The target is a DUF465 domain-containing protein from Histidinibacterium lentulum.

Target sequence: MVRRGRGETETMQQDPFIQSTEARLAALRHQMRSAERTTRLEQSRAVPDLATLQQLAADRRHLSEEIQRYEGILRTLARTVSPFGAPGRRGG

Starting minibinder sequence: SEREKLREILKQRLRIAIEQIEEAEARAKNPEAIERFDDIKDAFEAMLEFLDENPDEQDEEVLRRLDTLLKQLYKQLPKLEAAVEAEDDD

Folding the sequences together gives this model.
């Protein structure tokens, strides 16, 4: 019986709150990559601006904290929607 | 309106649940228990943000689905609270 049905995944995909949360995490990750690239560019300048680097570091710390929060939220929601979704990995 | 009443009820339940979690966290000493409480609290806080940020997009169906998630998460709290109380026993 080969079923690629993702009934649990379909339930999460259909939930507007869960979809909004996933979109926010994706946006945060894109912002983090952008901040990382901007940091590397500033560090490559002949005379890097220390105030700019400090602001970028604060932004990256804030983004890291937000990413961790949203990753935790999604893990919690996935456990709530699919309480048996993890046993195969833990057994392993 | 009925939607505004539902939103108000959900917000009130979320605030009460968050306070309940914060009281349990104040007593918990096990880092794993605290982390589990924080995960649920973060989800409730995200639900409050969702309710505030998109009021015009929140039909009754959206609010009912959120209420279902809230109730499912809330059912986990008694088990976590019992684990915190067991930590204080010898």

All structures and binding outcomes described here were computed, and none was measured.

## Mutant 1: I40->W + R65->K

In the starting design, the first template, I40 on helix 2 grazed target T76, and R65 on helix 3 hydrogen-bonded to the backbone of target Q14. Predicted binding was unchanged, and neither substitution was kept. W40 rested against T76, while K65 only brushed the target's Q14, D15 and P16. The added packing may have offset the lost hydrogen bond, or neither may have mattered much.

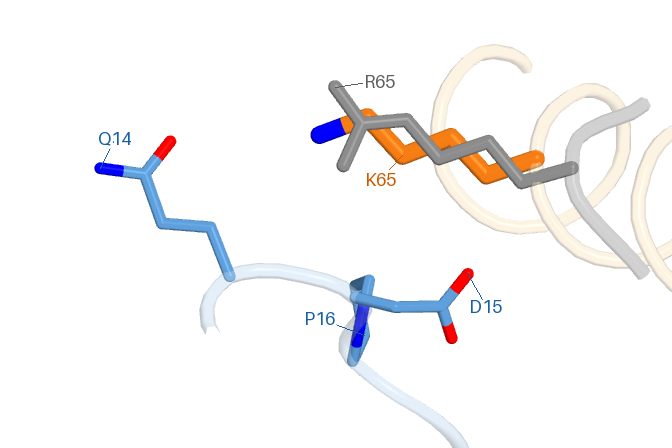
R65->K beside target Q14, D15 and P16, with the old side chain gray, the new one orange and target residues blue. Here and below, any dashes link polar atoms that lie close in one sampled model; the text goes by what most predictions agree on, which may be fewer bonds.

## Mutant 2: L73->W + Q76->L

Both helix 3 residues met target T80, L73 through packing and Q76 through a hydrogen bond. The pair was predicted to weaken binding sharply and was dropped. No reliable bound arrangement emerged. Tryptophan may have been too bulky, and leucine cannot make a side-chain hydrogen bond, but the two effects could not be separated.

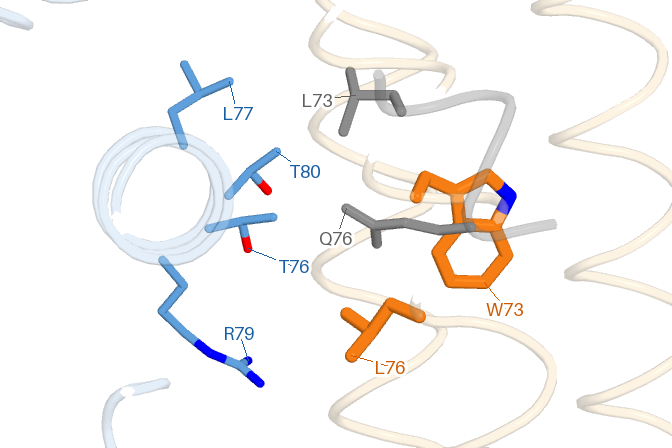
L73->W + Q76->L near target T76, L77, R79 and T80.

## Mutant 3: E53->S + L73->M

Binder E53, on helix 2, formed a salt bridge with target R24, and L73 lay against target T80. Predicted binding stayed about level, so the template stood. S53 scarcely reached R24, whereas M73 spread across the target's L77, T80 and V81. Binder D42 also lost its contacts with target R69 and I73, while binder E49 gained a salt bridge to R69. These gains and losses may have roughly cancelled.

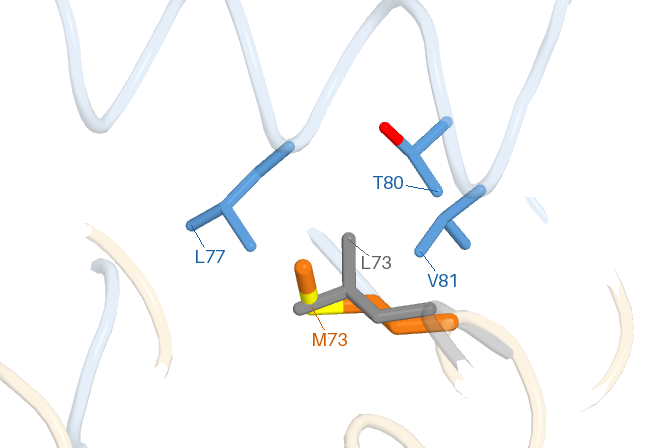
L73->M with target L77, T80 and V81, the old binder laid onto the new pose.

## Mutant 4: F50->M

The ring of F50, on helix 2, sat against target F17 and S20. With methionine there, the modelled interface deteriorated severely, and F50 was retained. The mutant could not be placed on the target with confidence. Methionine is also hydrophobic, so the position probably needed the broad, rigid face of a ring as well.

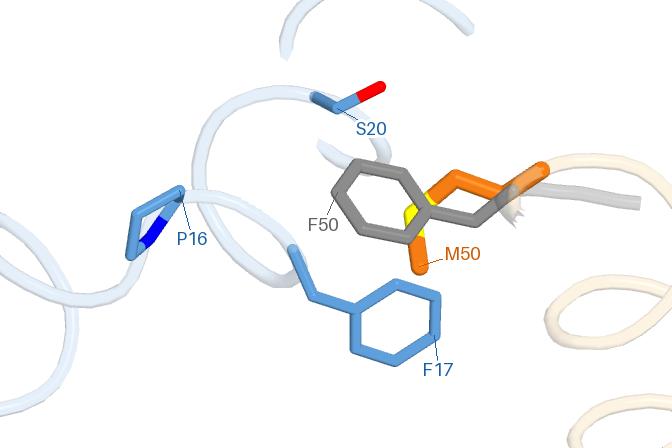
F50->M near target P16, F17 and S20, the mutant laid onto the earlier design's pose.

## Mutant 5: M47->F

M47, one helical turn before F50, also touched target F17. This mutant was expected to be a much weaker binder and was discarded. It yielded no dependable pose. A rigid ring may not have fitted a space to which the flexible methionine could adapt.

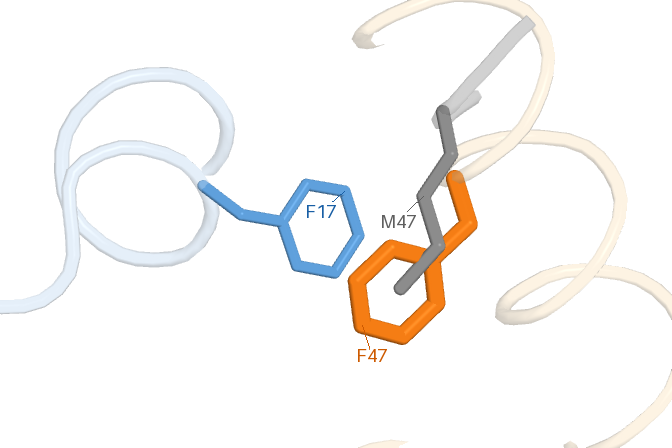
M47->F beside target F17.

## Mutant 6: F50->H

This substitution put histidine in place of the phenylalanine lying on target F17 and S20. Predicted binding was reduced, and the template stayed as it was. H50 still met F17 but no longer S20, and binder R65 lost its hydrogen bond to target Q14. The drop was milder than with methionine, suggesting that a flat ring preserved part of the fit, although this one was smaller and more polar.

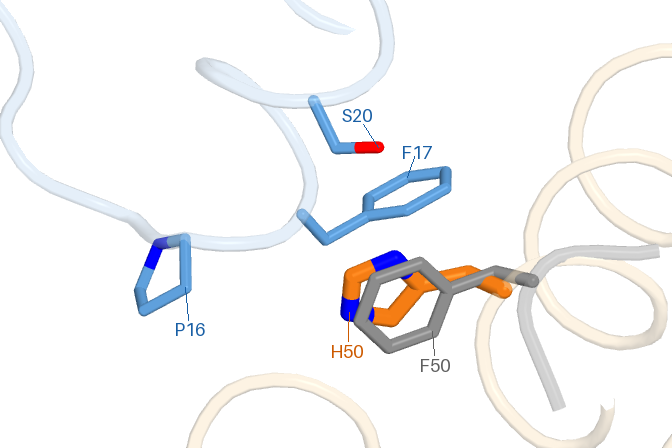
F50->H with target P16, F17 and S20.

## Mutant 7: A46->L + V62->Y

A46, on helix 2, touched only target F17, and V62, on helix 3, rested on target P16. Together the substitutions were predicted to strengthen binding, and this mutant became the template. L46 reached past F17 to the target's T21, Y70 and I73, while Y62 stayed on P16. Elsewhere, binder F50 gained contact with target R24, binder R65 with P16, and binder L69 with F17. Leucine plausibly filled hydrophobic space that alanine had left empty, though this mutant alone could not apportion the gain.

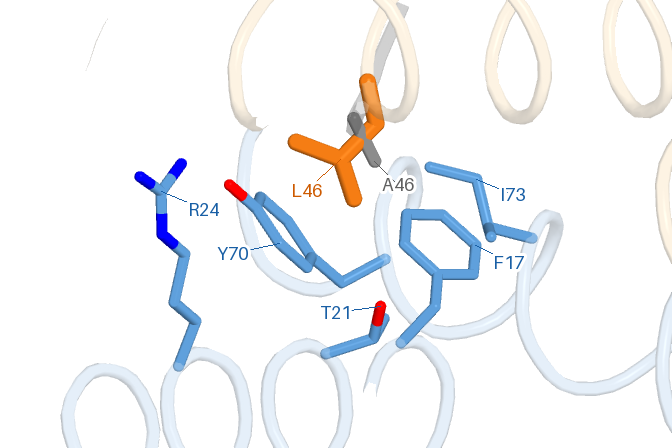
A46->L among target F17, T21, R24, Y70 and I73.

## Mutant 8: Q72->V

Q72, on helix 3, leaned against target T80. The substitution made no appreciable difference to predicted binding and was not adopted. V72 kept the contact, while binder Q76 lost its hydrogen bond to T80. Neither that bond nor the polar end of Q72 appeared to contribute much.

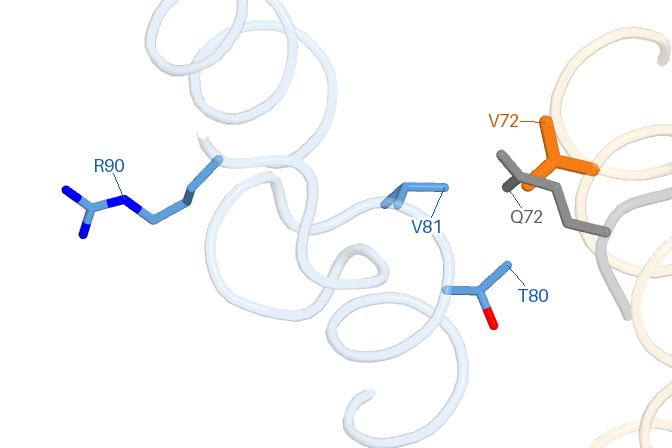
Q72->V near target T80, V81 and R90.

## Mutant 9: L69->Q

In the template, binder L69 on helix 3 nestled against target D15, F17 and V81. The modelled interface deteriorated markedly, so leucine stayed. The pose shifted, and Q69 traded its packing for a hydrogen bond to D15. Binder Y62 also bonded to D15, but binder L66 came away from F17. The new polar contacts apparently could not replace the hydrophobic packing around F17.

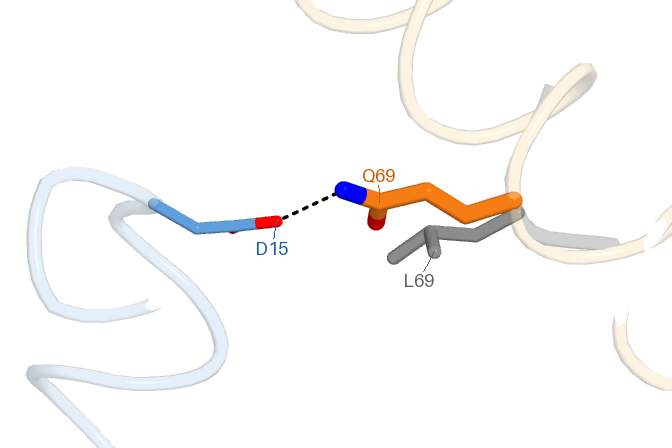
L69->Q with target D15, the old binder laid onto the new pose.

## Mutant 10: E49->P + F50->L

On helix 2, E49 formed a salt bridge with target R24, and F50 covered target F17, S20 and R24. Predicted binding was greatly reduced, and both substitutions were rejected. No trustworthy complex was obtained. Proline tends to disrupt a helix, and leucine removed the ring at position 50, so either could have been responsible.

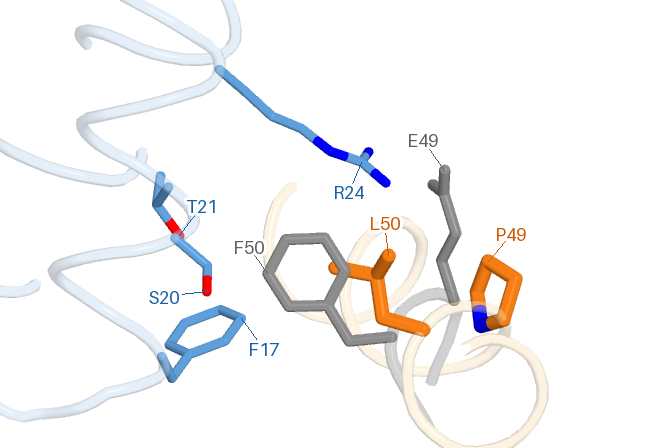
E49->P + F50->L near target F17, S20, T21 and R24, the mutant laid onto the earlier design's pose.

## Mutant 11: E49->K

This substitution reversed the charge of binder E49, a salt-bridge partner of target R24. The mutant was expected to bind about as well as the template, which was retained. K49 placed a positive charge near R24 at no evident cost. The salt bridge was probably worth little, as is common where long charged side chains can move into solvent.

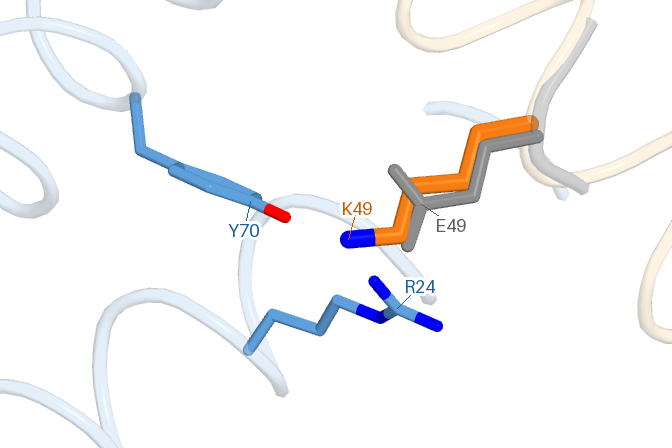
E49->K beside target R24 and Y70.

## Mutant 12: D42->N + Y62->T

Binder D42, on helix 2, lay against target R69 and I73, and Y62 sat on target P16. Predicted binding was essentially the same, and neither substitution was carried forward. N42 and T62 kept those contacts, while binder F50 exchanged contact with target R24 for P16. Unless the substitutions offset each other, neither the charge at 42 nor the ring at 62 was important, which pointed to L46 as the main source of the earlier gain.

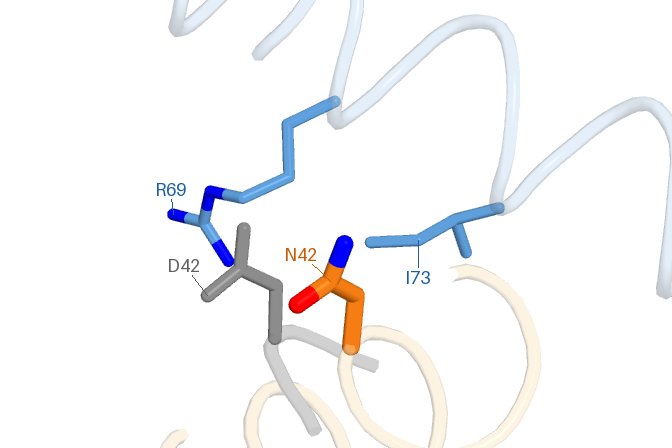
D42->N with target R69 and I73.

## Mutant 13: A43->V

A43, on helix 2, touched only target I73. The modelled interface improved, and valine joined L46 and Y62 in the template. V43 contacted the target's F17, I73, T76 and L77. Binder D39 also gained a salt bridge to target R79, although binder Q76 lost its hydrogen bond to target T80. The extra methyl groups likely filled a gap in the hydrophobic patch, a turn away from L46.

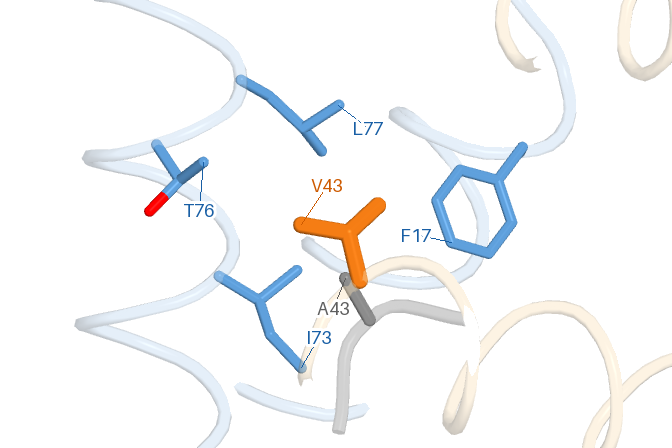
A43->V among target F17, I73, T76 and L77.

## Mutant 14: K75->I

K75, on helix 3, had no consistent contact with the target. Predicted binding was unaffected, and the substitution was left out. I75 made no lasting contact either, so the added hydrophobic surface presumably had nothing on the target to bury against.

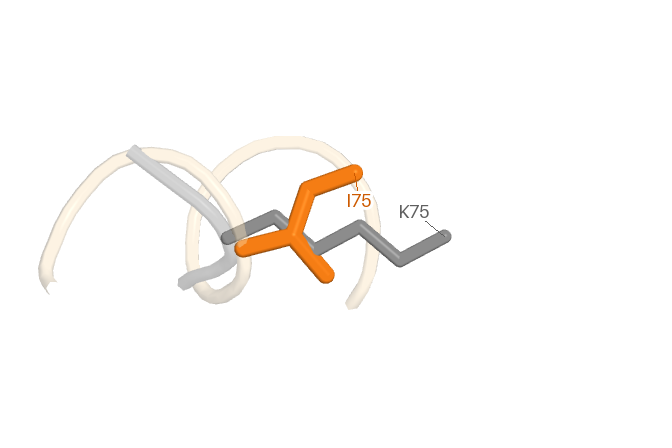
K75->I, with no target residue close enough to be drawn.

## Mutant 15: L66->F + Q76->I

On helix 3, L66 touched target F17, and Q76 now rested on target T80. The result was expected to be a weaker binder, so the template was kept. F66 and I76 had the same partners as before, and the contacts did not explain the loss. Crowding near F17 was one possibility, but neither substitution was tested alone.

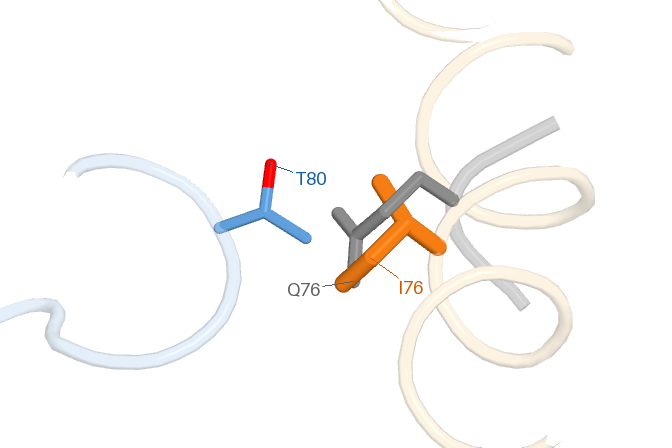
Q76->I beside target T80.

## Mutant 16: R36->A + L46->F

Binder R36, on helix 2, lay near the like-charged target R79, and L46 sat among target F17, T21, Y70 and I73. These substitutions were predicted to weaken binding and were not kept. A36 made no persistent contact, and F46 kept leucine's partners. However, binder D42 lost contact with I73, F50 with T21, and E53 with target R24. The larger ring may have pushed its neighbors off the target, although a cost from R36->A could not be excluded.

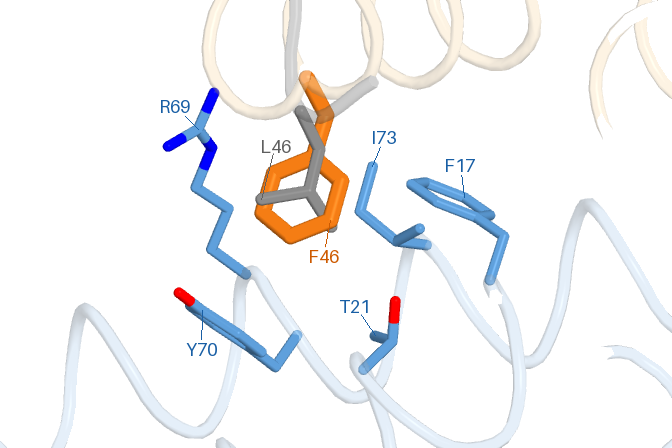
L46->F among target F17, T21, R69, Y70 and I73.

## Mutant 17: M47->E

Here glutamate replaced the methionine that lay against target F17. Predicted binding fell steeply, and M47 was retained. The mutant had no convincing bound pose. Burying a charge beside F17 was probably costly. Together with the phenylalanine result, this suggested that the position needed a side chain both nonpolar and adaptable.

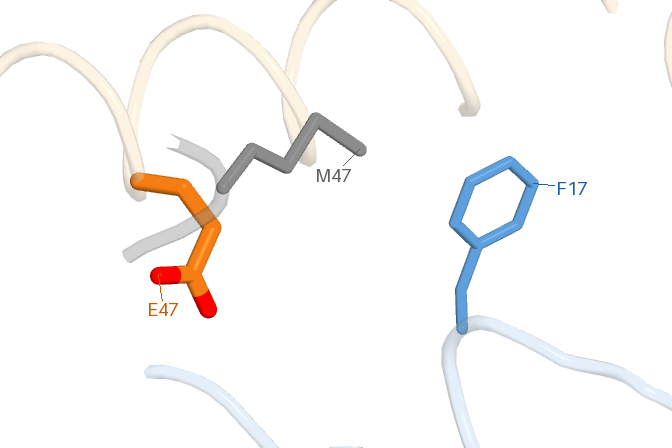
M47->E beside target F17.

## Mutant 18: L46->A

This substitution returned binder L46, which contacted target F17, T21, Y70 and I73, to its starting identity. It was predicted to weaken binding greatly, so leucine remained. A46 still touched F17 and I73 but no longer T21 or Y70, and binder F50 lost contact with target T21 and R24. As a lone substitution, it showed how much the modelled interface depended on L46, probably both to fill space and to help seat F50.

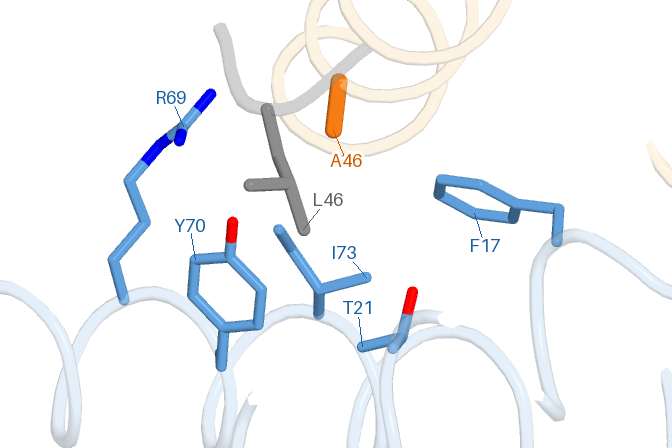
L46->A among target F17, T21, R69, Y70 and I73.

## What the predictions favor

The best design was mutant 13, which carried A43->V + A46->L + V62->Y and was expected to be a far stronger binder than the starting design. Its interface was modelled with confidence.

Final sequence: SEREKLREILKQRLRIAIEQIEEAEARAKNPEAIERFDDIKDVFELMLEFLDENPDEQDEEYLRRLDTLLKQLYKQLPKLEAAVEAEDDD

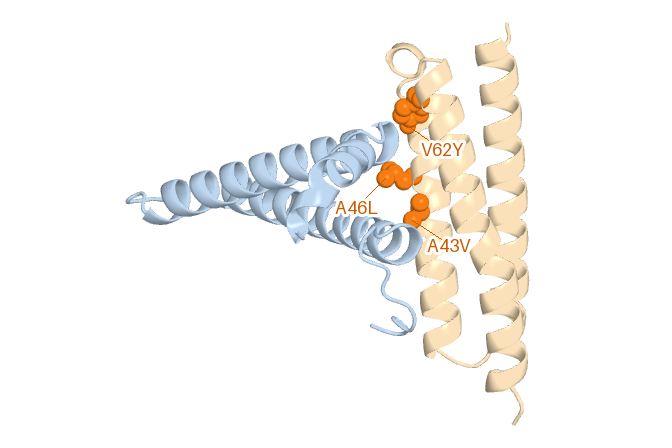
The final complex, with the target pale blue, the binder pale orange and the side chains that differ from the start as orange spheres.

The predictions favored close hydrophobic packing around target F17 and the neighboring T21, Y70, I73 and L77. On binder helix 2, this meant valine over alanine at 43, leucine at 46, flexible methionine at 47 and phenylalanine at 50. On helix 3, leucine at 69 was strongly preferred to glutamine. L66 also touched F17, though the evidence for keeping it came only from a paired substitution.

The edges were more forgiving. Mutants that removed a salt bridge to target R24, the charge at binder 42, the ring at 62 or a hydrogen bond to target Q14 or T80 could leave predicted binding unchanged, though often alongside other substitutions. Extra hydrophobicity at binder 72 or 75 brought no predicted benefit.

The changes to avoid, by these predictions, were polar or charged side chains at binder 47, 50 and 69, loss of the ring at 50, and a return to alanine at 46. Extra bulk also called for caution: phenylalanine at 47 fared badly alone, and larger aromatics at 46, 66 and 73 each appeared in a pair predicted to weaken binding. The modelled target favored nonpolar side chains just large enough to fill the spaces around F17.